Nanobody against ThiI: working through mutations at the interface

The target here is ThiI from Gammaproteobacteria, a thiamine biosynthesis protein; the sequence used may be only one domain of it.

Target, ThiI: MKQKDNYITQQLEVIRSFGINDVILDIRTPDEQEESPLLLKNIVMQHLPFYKLSSHFATLDQSKCYLLYCTNGVMSRLQVLYLREQGFNNVKTYYIYD

The binder is a nanobody, numbered sequentially along the chain shown rather than by an antibody scheme.

Starting nanobody: EVQLVESGGGVVQPGGSLRLSCAASGSTDNTLYMAWYRQAPGKQRELVALILSNGRADSADSVKGRFTISRVNAKDTVYLQMNSLRPEDTALYYCYMFKLVDDKPVSYWGQGTLVTVSS

Predicted complex (target, then binder):
């Protein structure tokens, strides 16, 4: 428990401070978003399911840095890697603290 | 309709290994990813490992370095190689498939295979 919390905190400490151009991008399915809404304050949030990322990411405002969110981070990590291989460097993973 | 059938569960000593198999039958067209989930007694079901249709794969942090998901494309079979097993890995392990049917997301679950790690 405490080791897991410390690990997540250490991995995310740089991202705890949201920059002015940071956007949370919720890549969960619409059903997951509806069932468990993401409730964060003081940050811009958008929704784009993971299966639409490859076709739609280039249409997003490329001056922003998109912090990809999913429930446990696995899909987000895979999509960040995929997008970076496609030449997009304005993308990172995001985890939520309890 | 897709059916997922898991096998390979059993009882093993700590530090041991198991390989789980999941065979998919029915239409696998438009599969976006397959995954393994697990549910321990009294806990919520959690993702263990995920493999995308393009072959990219990763595991959850709690099992990273110990568990590896892989796929045999010609046979629509995924595996979970589980090494360095610990008592906390004891759970019912489920195969999962996520696909689009008529451009709508659809989930399929297997029945689960039990893994018990005990000394």
């Amino acid at each position: 428990m405490k080791q897991k919390d410390n690990y997540i905190t250490q991995q995310l400490e740089v991202i705890r401070s949201f920059g002015i151009n940071d956007v949370i991008l919720d890549i969960r399915t619409p059903d997951e978003q509806e069932e468990s809404p993401l409730l964060l304050k003081n940050i811009v949030m958008q929704h784009l399911p993971f299966y639409k990322l490859s076709s739609h990411f280039a249409t997003l405002d490329q001056s922003k840095c998109y912090l990809l969110y999913c429930t446990n981070g696995v899909m987000s990590r895979l999509q960040v890697l995929y997008l970076r291989e496609q030449g997009f460097n304005n993308v990172k993973t995001y985890y939520i603290y309890d | 309709e897709v059916q997922l059938v898991e096998s390979g569960g059993g009882v093993v000593q700590p530090g041991g290994s198991l390989r789980l198999s999941c065979a998919a039958s029915g239409s696998t067209d438009n599969t976006l990813y397959m995954a393994w989930y697990r549910q321990a007694p009294g806990k919520q079901r959690e993702l263990v490992a995920l493999i995308l249709s393009n072959g990219r794969a990763d595991s959850a942090d709690s099992v990273k370095g110990r568990f590896t998901i892989s796929r045999v494309n010609a046979k629509d079979t995924v595996y979970l190689q589980m090494n360095s097993l610990r008592p906390e890995d004891t759970a019912l392990y489920y195969c999962y498939m996520f696909k689009l049917v008529d451009d709508k997301p659809v989930s399929y679950w297997g029945q689960g295979t039990l893994v018990t790690v005990s000394s």

In the starting model, the nanobody sits on a largely greasy patch of target helices. From CDR1, L32 contacts the target's F50 and Y51, and Y33 contacts F50 and M75. Framework L47 lies against N72 and V74. In CDR2, L50 meets M75, and L52 meets M75 and L78. F98 in CDR3 covers T29, F50 and Y51. Charge frames the patch: the binder's R56 forms a salt bridge with the target's E85, while D58 and D61 both pair with R77. D58 also touches L78, and the backbone of S59 hydrogen-bonds to R77. One awkward spot is K64, a positive binder residue close to the positive R77.

All of this is computed: structures are models, each effect is read from a structure predictor's interface score, and nothing has been confirmed at the bench. Each step starts from the best design so far, which I'll call the parent, and a mutation is kept only if it is predicted to improve on it.

1. The first step was L to I at position 50, in CDR2. The parent's leucine sat against the target's M75. With I50, the overall complex was predicted to be less tightly bound, so L50 stayed. The isoleucine actually touched more of the target, reaching V74 and L78 as well as M75, so the contacts don't explain the loss. Perhaps the branched side chain fits less comfortably there.

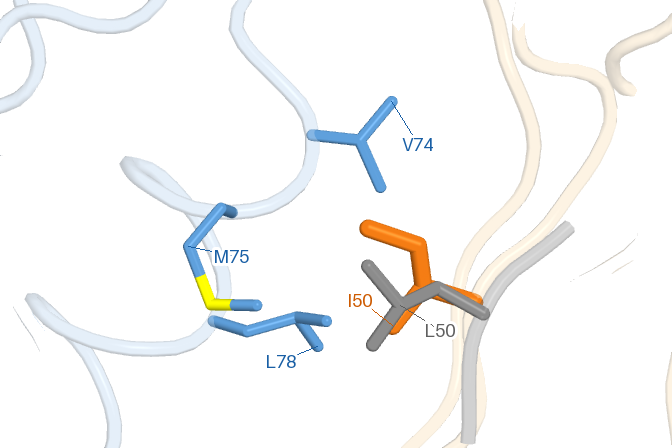
Close-up of L to I at position 50, with the old side chain in gray, the new one in orange and the target's V74, M75 and L78 in blue. These views use one predicted model apiece and draw its polar contacts as dashes; only those that persist from model to model count as bonds in the text.

2. Next came R to Y at position 56, also in CDR2, where the parent's arginine held a salt bridge with the target's E85. Carrying Y56, the binder was probably no different from the parent, by the prediction, and R56 was kept. Tyrosine gave up the salt bridge but hydrogen-bonded to E85 and lay against L81, Y82 and E85. The likely reading is an even trade of charge for aromatic contact.

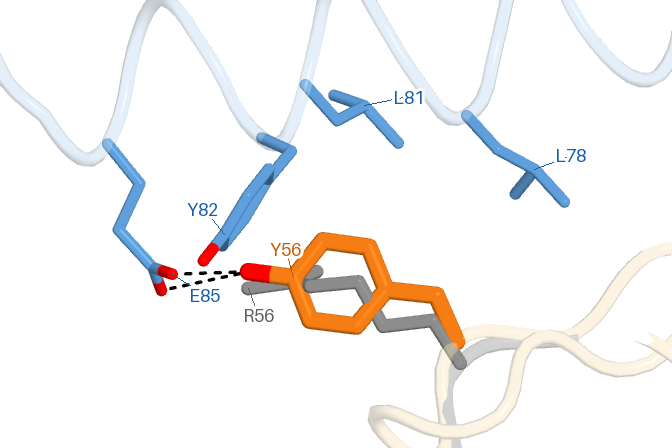
Close-up of R to Y at position 56, with the target's L78, L81, Y82 and E85.

3. This step tried L to M at position 52, another CDR2 residue, whose leucine touched the target's M75 and L78. In this binder, M52 was not predicted to alter binding, and the parent stood. The methionine kept L78 but lost M75. Both side chains are nonpolar and similar in size, which may be why the swap cost so little.

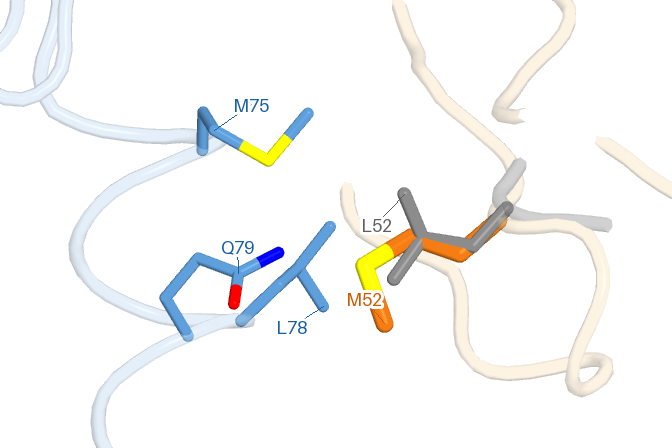
Close-up of L to M at position 52, with the target's M75, L78 and Q79.

4. Back at position 56, the mutation was R to L, again removing the arginine that paired with the target's E85. With L56, the overall complex was predicted to be more tightly bound, and this design became the new parent. The salt bridge was gone, the leucine rested against Y82, and the whole binding pose moved. Leucine probably suits the greasy side of Y82, though the shift in pose makes it hard to credit that one contact.

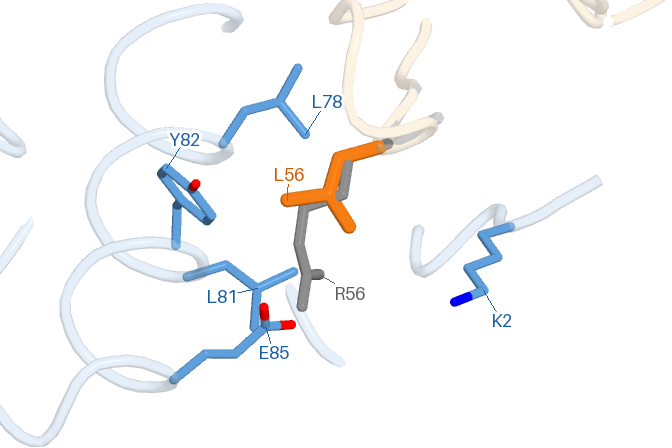
Close-up of R to L at position 56, the old binder laid onto the new pose, with the target's K2, L78, L81, Y82 and E85.

5. The new leucine was then tested with L to V at position 56, putting its contact with the target's Y82 at stake. Carrying V56, the binder was probably a much weaker one than the parent, as modelled, so L56 stayed. Valine lost Y82 and made only slight contact with L78. Its shorter side chain probably can't reach far enough.

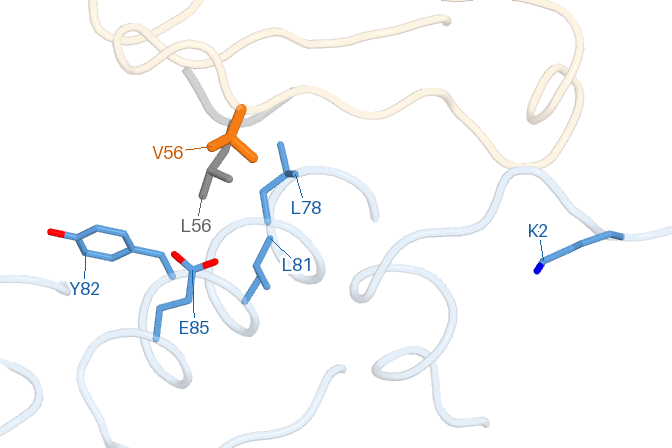
Close-up of L to V at position 56, with the target's K2, L78, L81, Y82 and E85.

6. One residue along, the mutation was A to Y at position 57. The parent's alanine only grazed the target's L78. In this binder, Y57 was not predicted to change binding, and A57 was retained. Despite its large aromatic ring, tyrosine also did no more than graze L78, so the added bulk probably points to little of use.

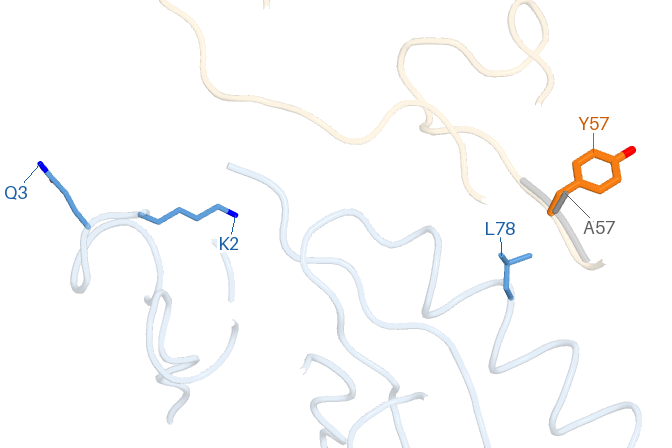
Close-up of A to Y at position 57, with the target's K2, Q3 and L78.

7. The same alanine, with its marginal contact to the target's L78, was next changed from A to N at position 57. With N57, the overall complex was predicted to be just as tightly bound, and the parent was unchanged. The contact with L78 stayed equally faint. A small polar group apparently finds no partner here.

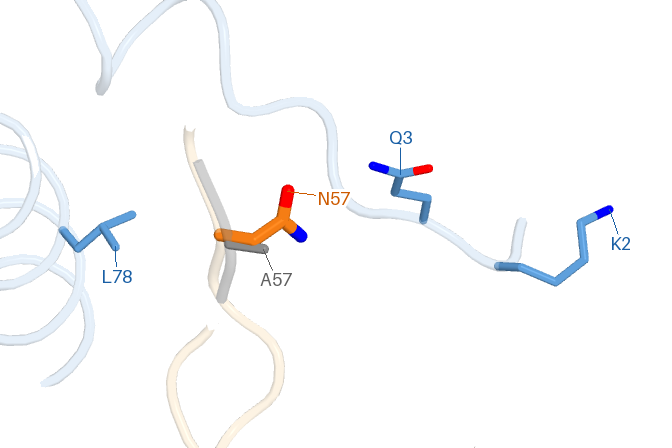
Close-up of A to N at position 57, with the target's K2, Q3 and L78.

8. Attention moved to CDR1 with L to D at position 32, where the parent's leucine lay against the target's F50 and Y51. Carrying D32, the binder was probably no different from the parent, according to the model, and L32 stayed. Aspartate made only light contact with the same two aromatics. Losing a greasy contact to a charged group would normally look costly, so this leucine was perhaps contributing little.

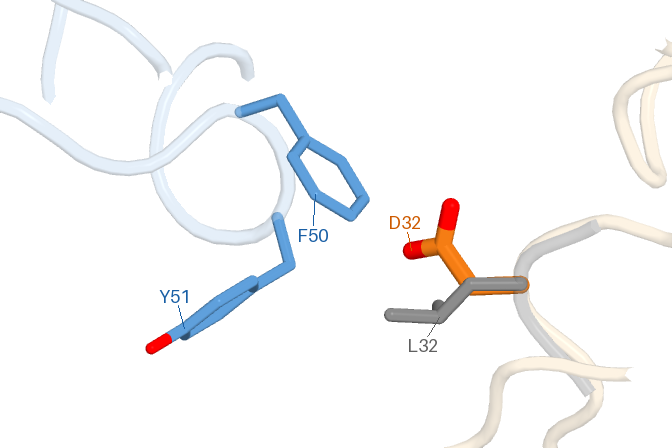
Close-up of L to D at position 32, with the target's F50 and Y51.

9. Position 57 came up again, this time as A to H, with the alanine still just brushing the target's L78. In this binder, H57 was predicted to leave binding unaltered, so A57 was kept. Histidine brushed L78 in the same way. The simplest inference is that this position lies at the margin of the interface.

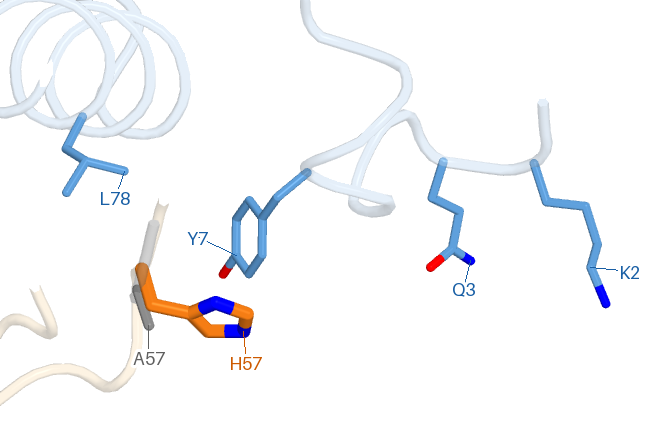
Close-up of A to H at position 57, with the target's K2, Q3, Y7 and L78.

10. In CDR3, the mutation was F to Q at position 98. The parent's phenylalanine covered the target's T29, F50 and Y51. With Q98, the overall complex was predicted to be more tightly bound, and this became the new parent. Glutamine itself touched T29 and F50 only lightly, but the pose moved and the binder's P105 came to rest on T29 and Y51. Replacing the bulky ring may have made room for that proline.

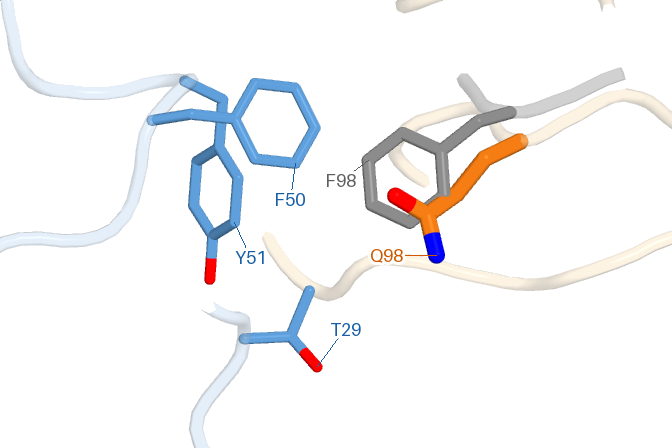
Close-up of F to Q at position 98, with the target's T29, F50 and Y51.

11. That proline was tested next, with P to M at position 105, where it touched the target's T29 and Y51. Carrying M105, the binder was probably far weaker than the parent, on the model's account, and P105 stayed. Methionine still met T29 and Y51, but the binder's L50 lost V74. The local contacts alone don't explain so large a drop; losing proline's rigidity may matter.

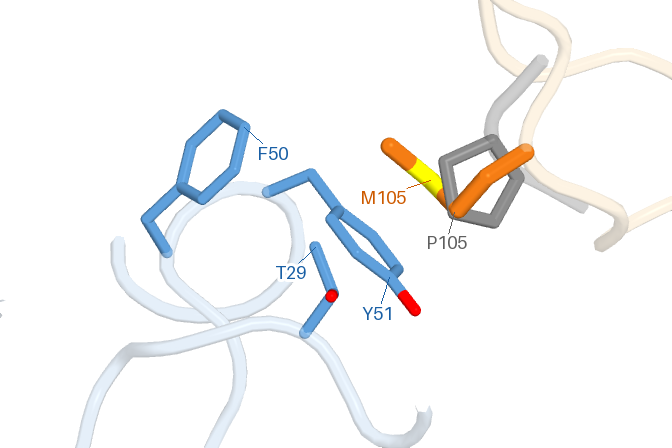
Close-up of P to M at position 105, the old binder laid onto the new pose, with the target's T29, F50 and Y51.

12. The step returned to position 56 with L to I, the leucine there lying against the target's Y82. In this binder, I56 was predicted to reduce binding, so L56 held its place. Isoleucine made only weak contact with L78 and Y82. It is as greasy as leucine and has the same number of atoms, so side-chain shape is the likelier problem.

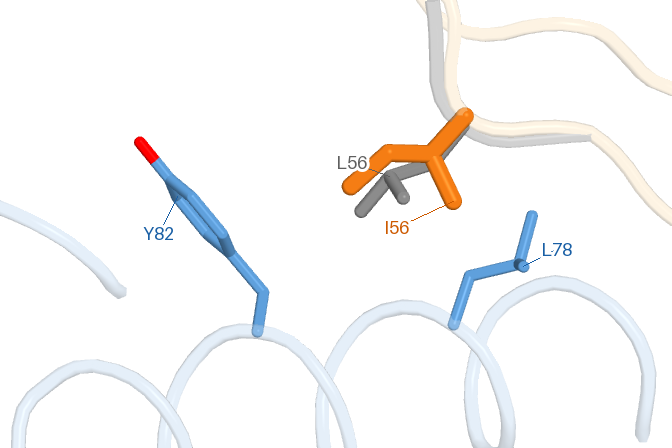
Close-up of L to I at position 56, the old binder laid onto the new pose, with the target's L78 and Y82.

13. Position 105 was then changed from P to R, the proline having rested on the target's T29 and Y51. With R105, the overall complex was predicted to be less tightly bound, and the parent remained. Arginine kept both contacts and added a salt bridge with D31, yet the binder's L100 came away from Y51. The new charge pair probably didn't repay that disturbance.

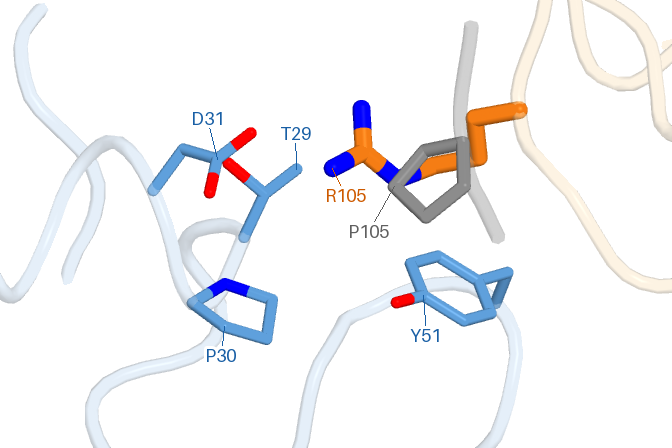
Close-up of P to R at position 105, with the target's T29, P30, D31 and Y51.

14. In CDR2, the mutation was S to A at position 59, where the parent's backbone hydrogen-bonded to the target's R77. Carrying A59, the binder was probably no different from the parent, by computation, and S59 was kept. The hydrogen bond survived, as one would expect when the backbone makes it and only the side chain changes.

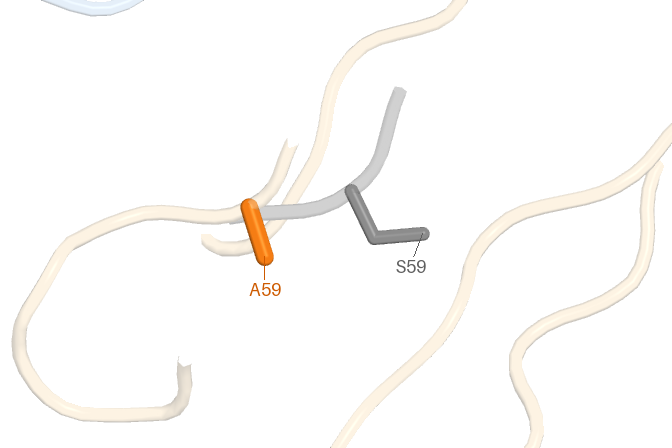
Close-up of S to A at position 59, where no target residue is close enough to be drawn.

15. Position 52 was revisited with L to I, the leucine touching the target's M75 and L78. In this binder, I52 was not predicted to affect binding, and L52 stayed. Isoleucine kept both contacts. A nonpolar side chain of the same size probably does the same job here.

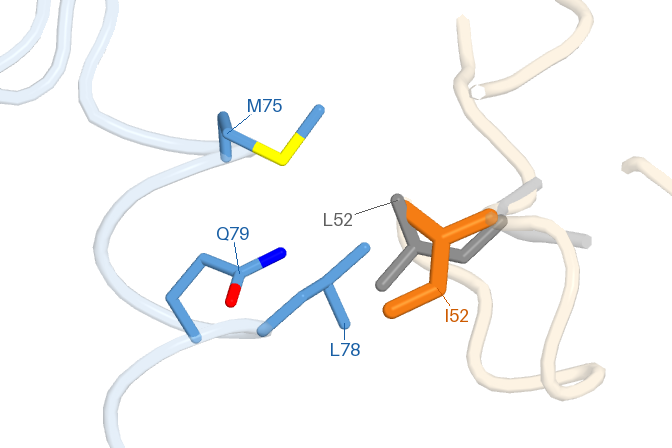
Close-up of L to I at position 52, with the target's M75, L78 and Q79.

16. In CDR1, the mutation was Y to I at position 33, where the tyrosine touched the target's F50 and M75. With I33, the overall complex was predicted to be less tightly bound, so Y33 was retained. Isoleucine kept F50 but lost M75, and the binder's L50 lost V74. The smaller side chain, without an aromatic ring, probably leaves this part of the patch less well covered.

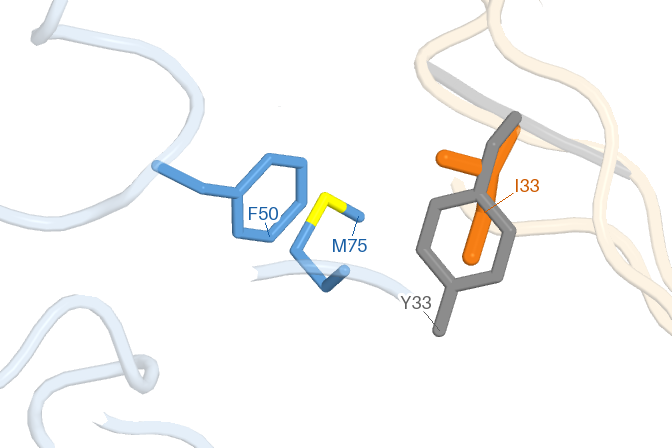
Close-up of Y to I at position 33, the old binder laid onto the new pose, with the target's F50 and M75.

17. The next step was L to F at position 32, the leucine again lying against the target's F50 and Y51. Carrying F32, the binder was probably much weaker than the parent, in the model's estimate, and L32 stayed. Phenylalanine still met both aromatics, but the pose moved: the binder's Q98 gained F50 while P105 lost T29. The extra bulk may have pushed CDR3 out of place.

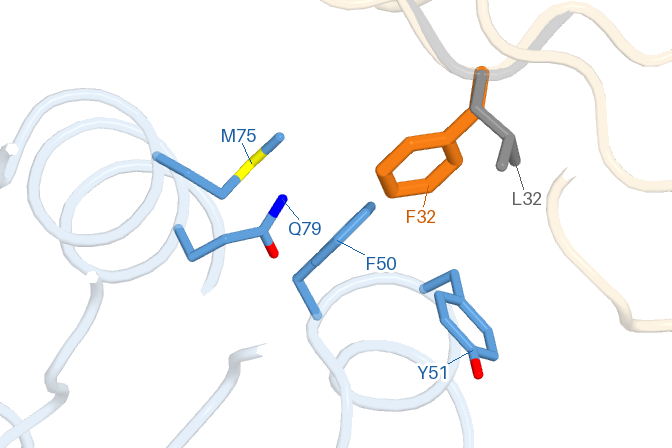
Close-up of L to F at position 32, the old binder laid onto the new pose, with the target's F50, Y51, M75 and Q79.

That was the last step, so the best design is the parent from step 10, the start plus R to L at position 56 and F to Q at position 98. It is predicted to be far better than the start.

Final nanobody: EVQLVESGGGVVQPGGSLRLSCAASGSTDNTLYMAWYRQAPGKQRELVALILSNGLADSADSVKGRFTISRVNAKDTVYLQMNSLRPEDTALYYCYMQKLVDDKPVSYWGQGTLVTVSS

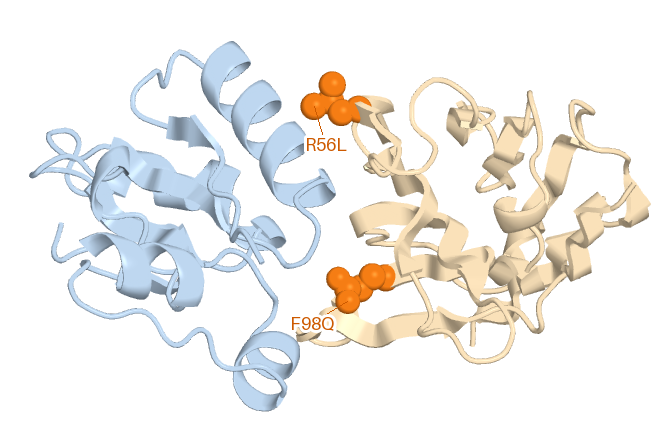
The whole final complex, with the target in pale blue, the binder in pale orange and the side chains that differ from the start as orange spheres.

So what does this target seem to want? The predictions favor a nonpolar binder surface over the target's F50, Y51, V74, M75, L78 and Y82, with the shape of each side chain mattering as much as its greasiness.

Position 56 favors leucine, which did better than arginine and clearly better than valine or isoleucine; tyrosine only matched arginine. Position 50 favors leucine over isoleucine, while 52 accepts leucine, isoleucine or methionine. Position 33 favors tyrosine over isoleucine. Position 105 favors proline: methionine and arginine both lost ground while keeping its contacts. At 98, glutamine beat phenylalanine, perhaps by letting P105 in. Position 32 tolerated aspartate in the earlier parent but not phenylalanine in the later one, so avoid added bulk there. Changes at 57 and S to A at 59 made little difference.

D58 and D61, both paired with the target's R77, and L47, against N72 and V74, look worth keeping but were never tested. Nor was K64, whose positive charge near R77 remains an open question. The main things to avoid are trading a well-fitted side chain for one that merely touches the same residues, and counting on a new salt bridge to pay for disturbed contacts nearby.